# Designing a minibinder for ribosomal protein uS10

The target is small ribosomal subunit protein uS10 from Cytophaga hutchinsonii.

Target sequence: MNQKIRIKLKSYDHNLVDKSSERIVRAVKATGAVVSGPIPLPTEKEIFTVLRSPHVNKKSRDQYQLCTYKRLVDIYSTSSKTVDALMKLELPSGVDVEIKV

Starting binder: PEELVEELEEAVEEADSPEEALRIIREYAKEFRKMPSDSEDFLRALARMLRLKIKYQKKLQEEEENQ

Modelled complex:
């Protein structure tokens, strides 16, 4: 295997990214392609500290965490069925996809 | 395969709407799958086609939100 398609999926909702990556893997495997994944990549975390208004008045701070969940799928040995399966895939709007060859 | 994707990119630029662009992409994908190969050129062309599909799918969603 010296050629592959790498698909990286990102979402703020881990359910969306997990279900989408699973759909991709199942669809591609059904065409007979060799698939690696879904591989969880390190989650990107952003922490926001928000000062409460005076009427909430506490020393503690509200901390909000924004997580970007990432999954990686590599596809080897493509066929005409694999191309068709990839073109038929519909991903929810909450999932961002990056494709690298 | 590169020639097919180049024709696709030109045709999509002439499309009147994201819906038409997606239809064009779907038609070209039918022709593209008839030429399976493990060459780098084939995989690059496939990646270009998939990126176009994703691009116009997002544009369609944006248009629906603005209406």
């Amino acid at each position: 295997m010296n050629q592959k398609i790498r698909i990286k999926l990102k979402s703020y909702d881990h359910n969306l990214v997990d279900k989408s990556s699973e759909r991709i893997v199942r669809a591609v495997k059904a065409t007979g392609a060799v698939v690696s994944g879904p591989i969880p990549l390190p989650t990107e975390k952003e922490i926001f500290t928000v000062l409460r208004s005076p009427h909430v008045n506490k020393k503690s701070r509200d901390q909000y965490q924004l997580c970007t969940y990432k999954r990686l799928v590599d596809i080897y040995s493509t066929s005409s069925k694999t191309v068709d399966a990839l073109m038929k895939l519909e991903l929810p709007s909450g999932v961002d996809v990056e494709i690298k060859v | 395969p590169e020639e097919l994707v180049e024709e696709l990119e030109e045709a999509v630029e002439e499309a009147d709407s994201p819906e038409e662009a997606l239809r064009i992409i779907r038609e070209y994908a039918k022709e593209f799958r008839k030429m399976p190969s493990d060459s780098e050129d084939f995989l690059r062309a496939l990646a270009r086609m998939l990126r176009l599909k994703i691009k116009y799918q997002k544009k369609l969603q944006e248009e629906e939100e603005n209406q």

All structures and outcomes here are computed predictions, and none has been checked by experiment.

## The target helix around Met87

Problem: Binder Arg33 lies against target Ser80 and Val83 and forms a salt bridge with Asp84. Target Met87 meets binder Met49 and, faintly, Ile25. What follows from Ile25 to Tyr, Arg33 to His and Met49 to Tyr?

Solution: Predicted binding is far weaker, so the starting binder remains the baseline. No reliable pose emerges. Histidine may lose the salt bridge, and the tyrosines may crowd the target helix.

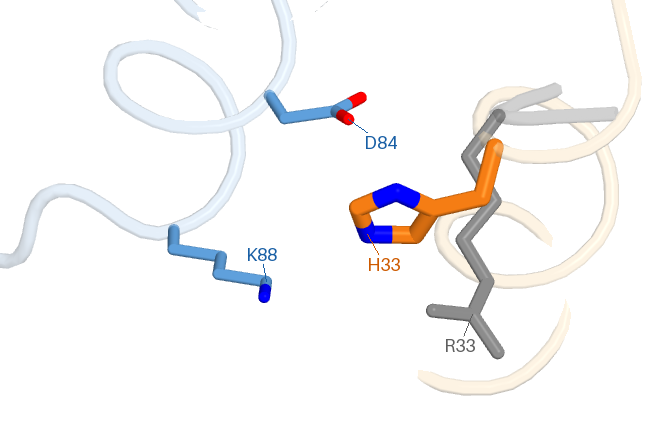
Arg33 (gray) to His (orange), with target Asp84 and Lys88 (blue) and the old binder overlaid on the new pose. These views use one predicted model apiece and draw its polar contacts as dashes; only those that persist from model to model count as bonds in the text.

Problem: Binder Pro36 touches target Ser79 and Ser80, binder Asp38 grazes target Gln3, and binder Lys53 meets target Met87 and hydrogen-bonds to the Leu89 backbone. What do Pro36 to Asn, Asp38 to Asn and Lys53 to Trp do?

Solution: Predicted binding is about unchanged, and the baseline stays. Binder Asn38 hydrogen-bonds to target Gln3, while Trp53 covers target Met87, Leu89 and Glu90. Losing the lysine's bond and loosening contact at binder position 36 may offset these gains.

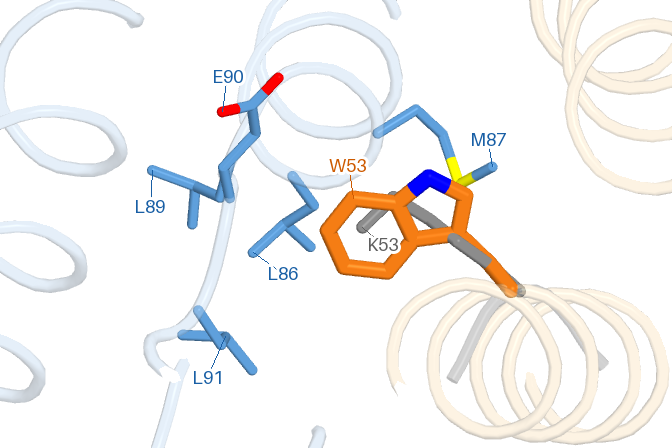
Lys53 to Trp, near target Met87, Leu89 and Glu90.

## The hydrophobic patch and neighboring loop

Problem: Binder Leu50 rests on target Leu86, Met87 and Ile99, while binder Glu14 and Gln57 lack steady contacts. How does a candidate with Glu14 to Gly, Leu50 to Phe and Gln57 to Met fare?

Solution: Predicted binding is slightly stronger, making this the baseline. Phe50 reaches target Ile7 alongside Leu86 and Ile99, and Met57 meets target Leu91. Added hydrophobic burial may outweigh the loss of binder Arg33's salt bridge.

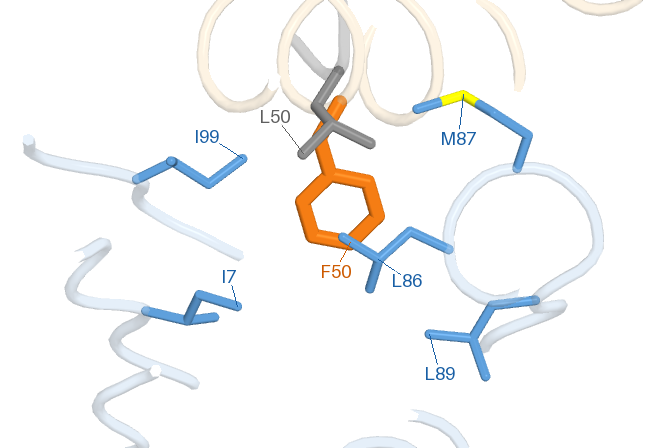
Leu50 to Phe, among target Ile7, Leu86 and Ile99.

Problem: Binder Phe32 touches target Val83, Arg33 touches target Ser80, and Lys58 hydrogen-bonds to the target's Val95 backbone. What comes of Phe32 to Leu, Arg33 to Lys and Lys58 to Arg?

Solution: The combination is predicted to improve binding and is carried forward. Leu32 keeps its contact, Lys33 restores the salt bridge to target Asp84, and Arg58 bonds to the target backbone at Leu91, Pro92 and Val95. Arginine's branched tip can serve several carbonyls, which plausibly helps, though no mutation is isolated.

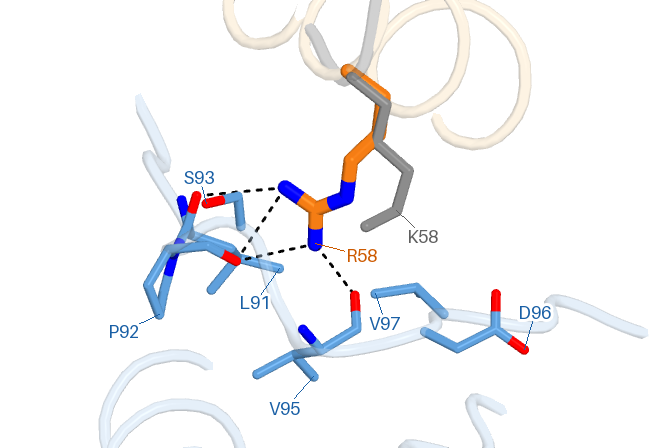
Lys58 to Arg, beside target Leu91, Pro92 and Val95.

Problem: Binder Glu64, near the end of helix 3, has no lasting target contact. Does Glu64 to Leu matter?

Solution: It is predicted to improve binding slightly and joins the baseline. Leucine has no steady partner either, so contacts do not explain the gain.

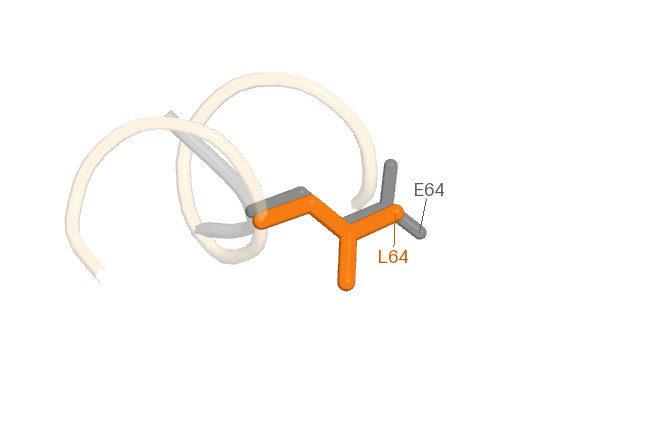
Glu64 to Leu, with no target residue close enough to draw.

Problem: Binder Ser37 touches target Ser79, and Phe50 sits among target Ile7, Leu86, Leu89 and Ile99. Binder Gln61 meets target Ser93 and bonds to the Leu91 backbone. What about Ser37 to Gly, Phe50 to Tyr and Gln61 to Arg?

Solution: Predicted binding is much weaker, and the candidate is dropped. With no dependable pose, the cause is uncertain, but burying tyrosine's hydroxyl among nonpolar side chains could be costly, and glycine could loosen the binder's loop.

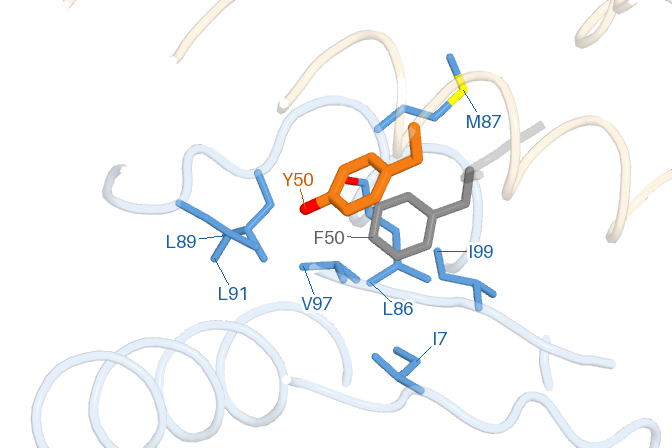
Phe50 to Tyr, with target Ile7, Leu86, Leu89 and Ile99.

## The target's strands and chain ends

Problem: Binder Arg44 grazes target Val101, Ala47 fits against target Ile5 and Val101, and Lys53 bonds to the target backbone at Met87 and Leu89. What happens with Arg44 to Leu, Ala47 to Phe and Lys53 to Met?

Solution: Together they are predicted to impair binding severely, so none is kept. The binder cannot be placed reliably. Phenylalanine may overfill alanine's space, and methionine cannot donate lysine's hydrogen bonds.

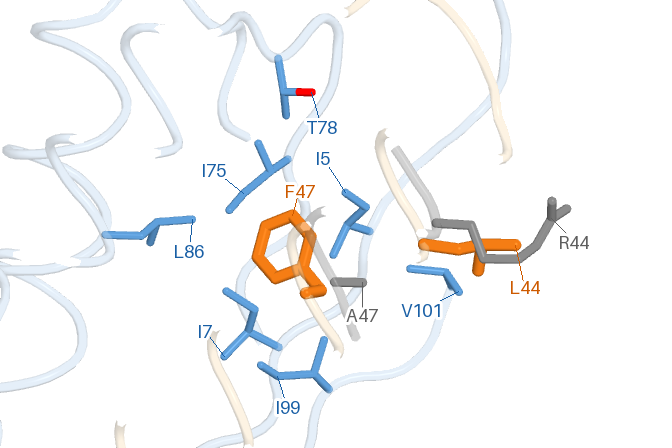
Ala47 to Phe and Arg44 to Leu, with target Ile5, Ile99 and Val101.

Problem: Binder Leu43 contacts target Gln3, Lys4, Ile5 and Thr78. Binder Met57 touches target Leu91, and Arg58 bonds to that loop's backbone. What is the effect of Leu43 to Lys, Met57 to Gln and Arg58 to Lys?

Solution: Predicted binding is slightly weaker, and the baseline holds. Lys43 bonds to the target backbone at Gln3 and Tyr76, and Gln57 at target Leu91, but Lys58 retains only target Val95. The new bonds may not repay the lost packing and arginine network.

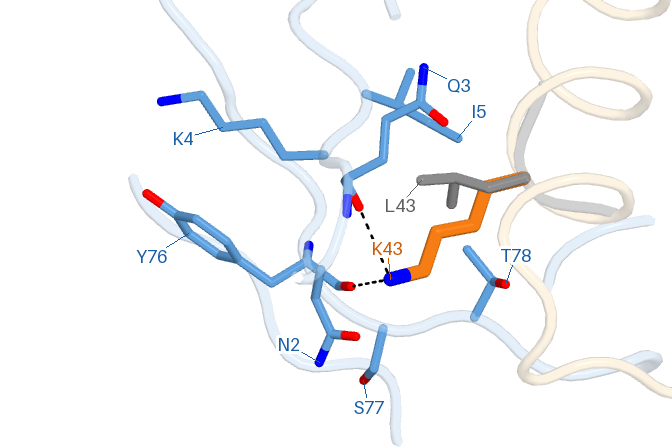
Leu43 to Lys, near target Gln3, Ile5 and Tyr76.

Problem: Binder Arg51 lies against target Ile99 and hydrogen-bonds to its backbone. What does Arg51 to Lys change?

Solution: Predicted binding stays level, and arginine is retained. Lysine keeps the packing without the bond, suggesting that this bond contributes little.

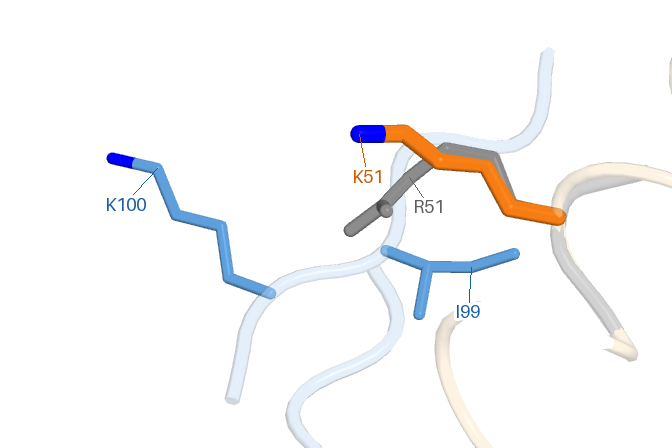
Arg51 to Lys, beside target Ile99 and Lys100.

Problem: Binder Ala29 brushes target Val83 and Met87, Leu43 sits by target Ile5, and Arg58 bonds to the target's Leu91 loop. How do Ala29 to Arg, Leu43 to Tyr and Arg58 to Asn fare?

Solution: They are predicted to impair binding greatly and are discarded. No trustworthy pose results. The larger residues may crowd the interface, while asparagine is probably too short to reproduce arginine's bonds.

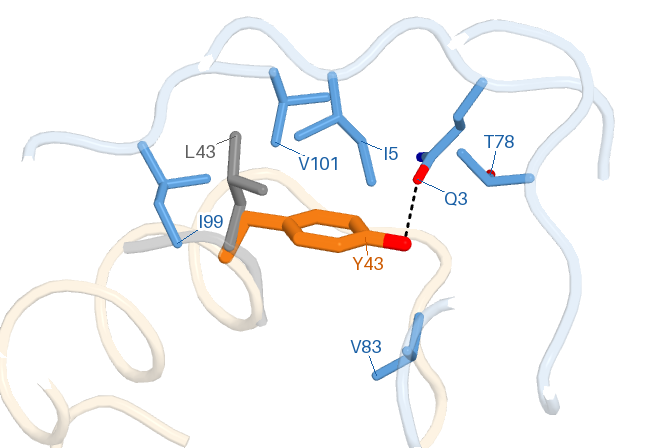
Leu43 to Tyr, with target Gln3, Ile5 and Thr78 and the old binder overlaid on the new pose.

Problem: Binder Leu43 lies along target Gln3 through Ile5 and Thr78, Phe50 occupies the patch around target Ile7, and Met57 touches target Leu91. What results from Leu43 to Phe, Phe50 to Leu and Met57 to Gln?

Solution: Predicted binding is weaker, leaving the baseline in place. Phe43 adds target Tyr76 and Ser77, but Leu50 loses target Ile7 and Leu89, and Gln57 shifts to target Glu90 and the Leu89 backbone. Extra contact at the edge may not compensate for a less filled center.

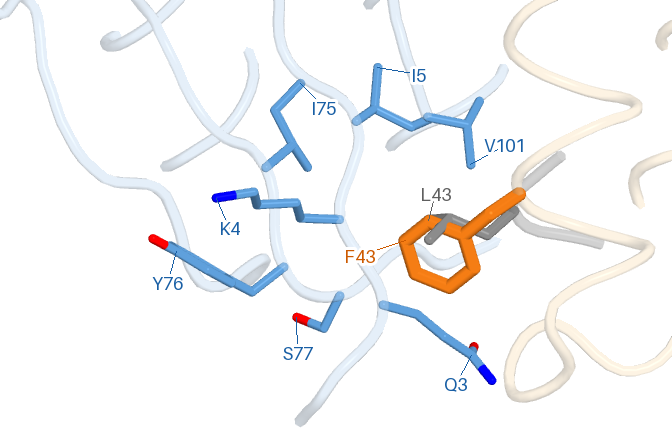
Leu43 to Phe, near target Ile5, Tyr76 and Ser77.

## The rim and helical faces

Problem: Binder Glu40 touches target Gln3, Met57 rests on target Leu91, and Glu65 hydrogen-bonds to target Ser93. What follows from Glu40 to Leu, Met57 to Gln and Glu65 to Ala?

Solution: Predicted binding hardly moves, and the baseline stays. Leu40's backbone bonds to target Gln3, Gln57 bonds to the target backbone at Leu89 and Leu91, and binder Ala65 loses contact. These changes may cancel out.

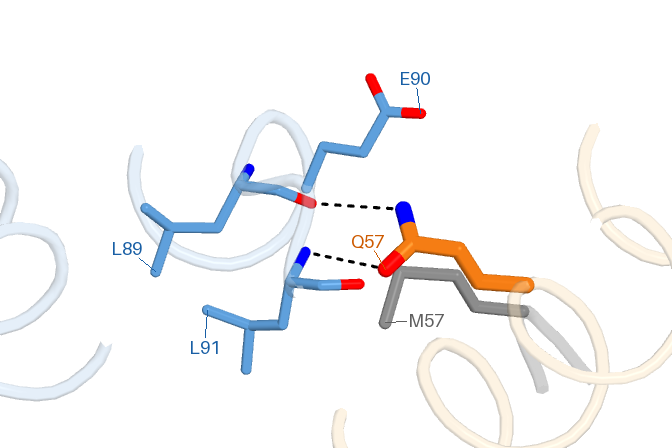
Met57 to Gln, beside target Leu89, Glu90 and Leu91.

Problem: Binder Glu10 and Glu27, on helices 1 and 2, lack steady target partners, while Glu40 meets target Gln3. What do Glu10 to Arg, Glu27 to Arg and Glu40 to Leu do?

Solution: Predicted binding is slightly stronger, and all three enter the baseline. Leu40 still touches target Gln3, and neither arginine makes steady contact. Binder Leu43 gains target Val101 as binder Ala47 loosens, so contacts offer no clear explanation.

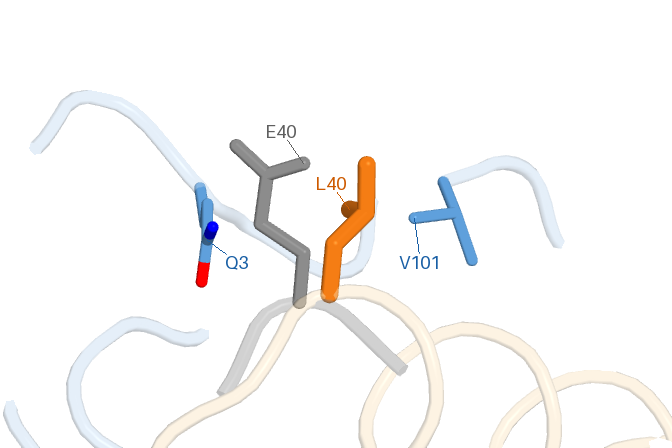
Glu40 to Leu, with target Gln3 and Val101.

Problem: Binder Lys33 pairs with target Asp84, Asp38 skims target Gln3, and Lys53 bonds to the target backbone at Met87 and Leu89. What about Lys33 to Tyr, Asp38 to Leu and Lys53 to Trp?

Solution: Predicted binding is far weaker, and the candidate is set aside. Its pose is unresolved. Because Trp53 was tolerated earlier, removing the salt bridge, or both lysines together, may be responsible.

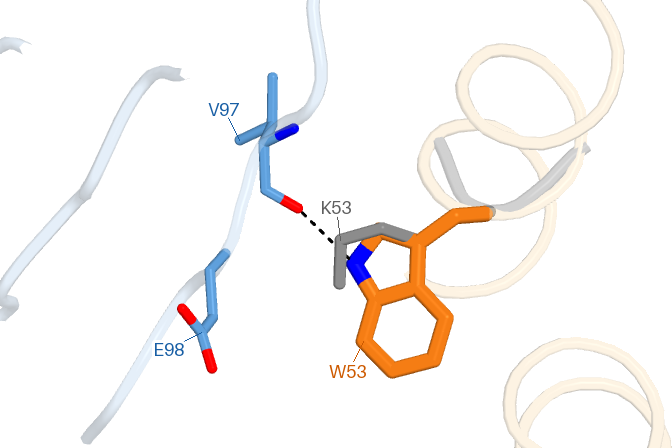
Lys53 to Trp, with target Val97 and Glu98 and the old binder overlaid on the new pose.

Problem: Binder Glu62, on helix 3, makes no persistent target contact. What does Glu62 to Ala do?

Solution: Predicted binding is essentially the same, and glutamate stays. Alanine also finds no partner, consistent with a position outside the interface.

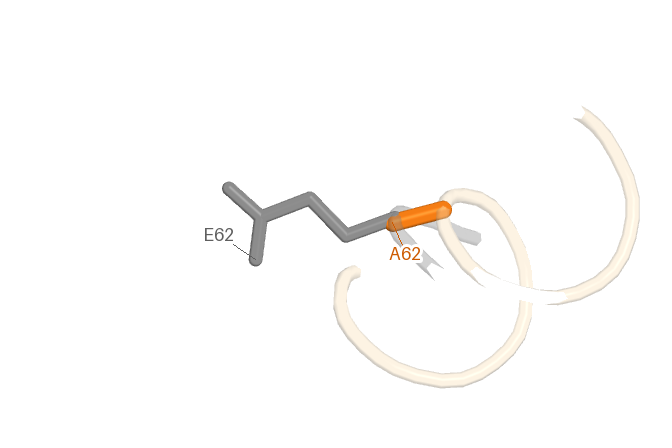
Glu62 to Ala, with no target residue near enough to show.

Problem: Binder Ala47 grazes target Ile99 and Val101, Phe50 presses on target Leu86 and Ile99, and Arg58 bonds to the target's Leu91 loop. What comes of Ala47 to Val, Phe50 to Ser and Arg58 to Trp?

Solution: These mutations are predicted to impair binding sharply and are not kept. No convincing pose appears. Serine probably leaves the hydrophobic patch unfilled, and tryptophan cannot match arginine's hydrogen bonding.

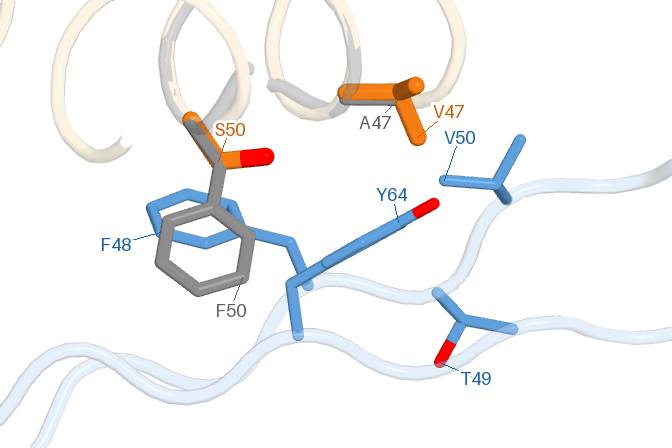
Phe50 to Ser and Ala47 to Val, with target Phe48, Val50 and Tyr64 and the old binder overlaid on the new pose.

## The whole interface

The best design overall is: PEELVEELERAVEGADSPEEALRIIRRYAKELKKMPSDSLDFLRALARMFRLKIKYMRKLQEELENQ

It carries Glu10 to Arg, Glu14 to Gly, Glu27 to Arg, Phe32 to Leu, Arg33 to Lys, Glu40 to Leu, Leu50 to Phe, Gln57 to Met, Lys58 to Arg and Glu64 to Leu. Its predicted binding is far stronger than the starting binder's, with moderate confidence in the modelled interface.

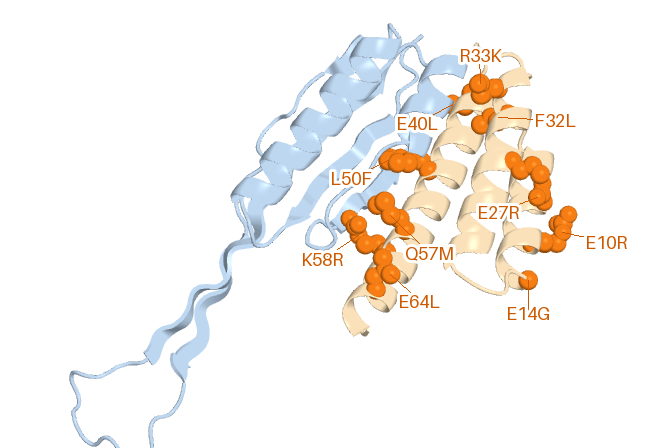
The final complex, with the target pale blue, the binder pale orange and mutated side chains as orange spheres.

The predictions favor a hydrophobic stripe along binder helix 3: leucines at 43 and 46 against target Ile5, phenylalanine at 50 against target Leu86 and Ile99, and methionine at 57 against target Leu91, though glutamine can be tolerated there. Around it they favor long, positively charged side chains: Lys33 for target Asp84, and Lys53 and Arg58 for the target backbone between Met87 and Val95.

They disfavor polar residues at binder position 50, bulk at 29 and 47, rings at 33, and replacing Arg58. Each warning comes from mutations made in groups, so the individual blame remains an inference.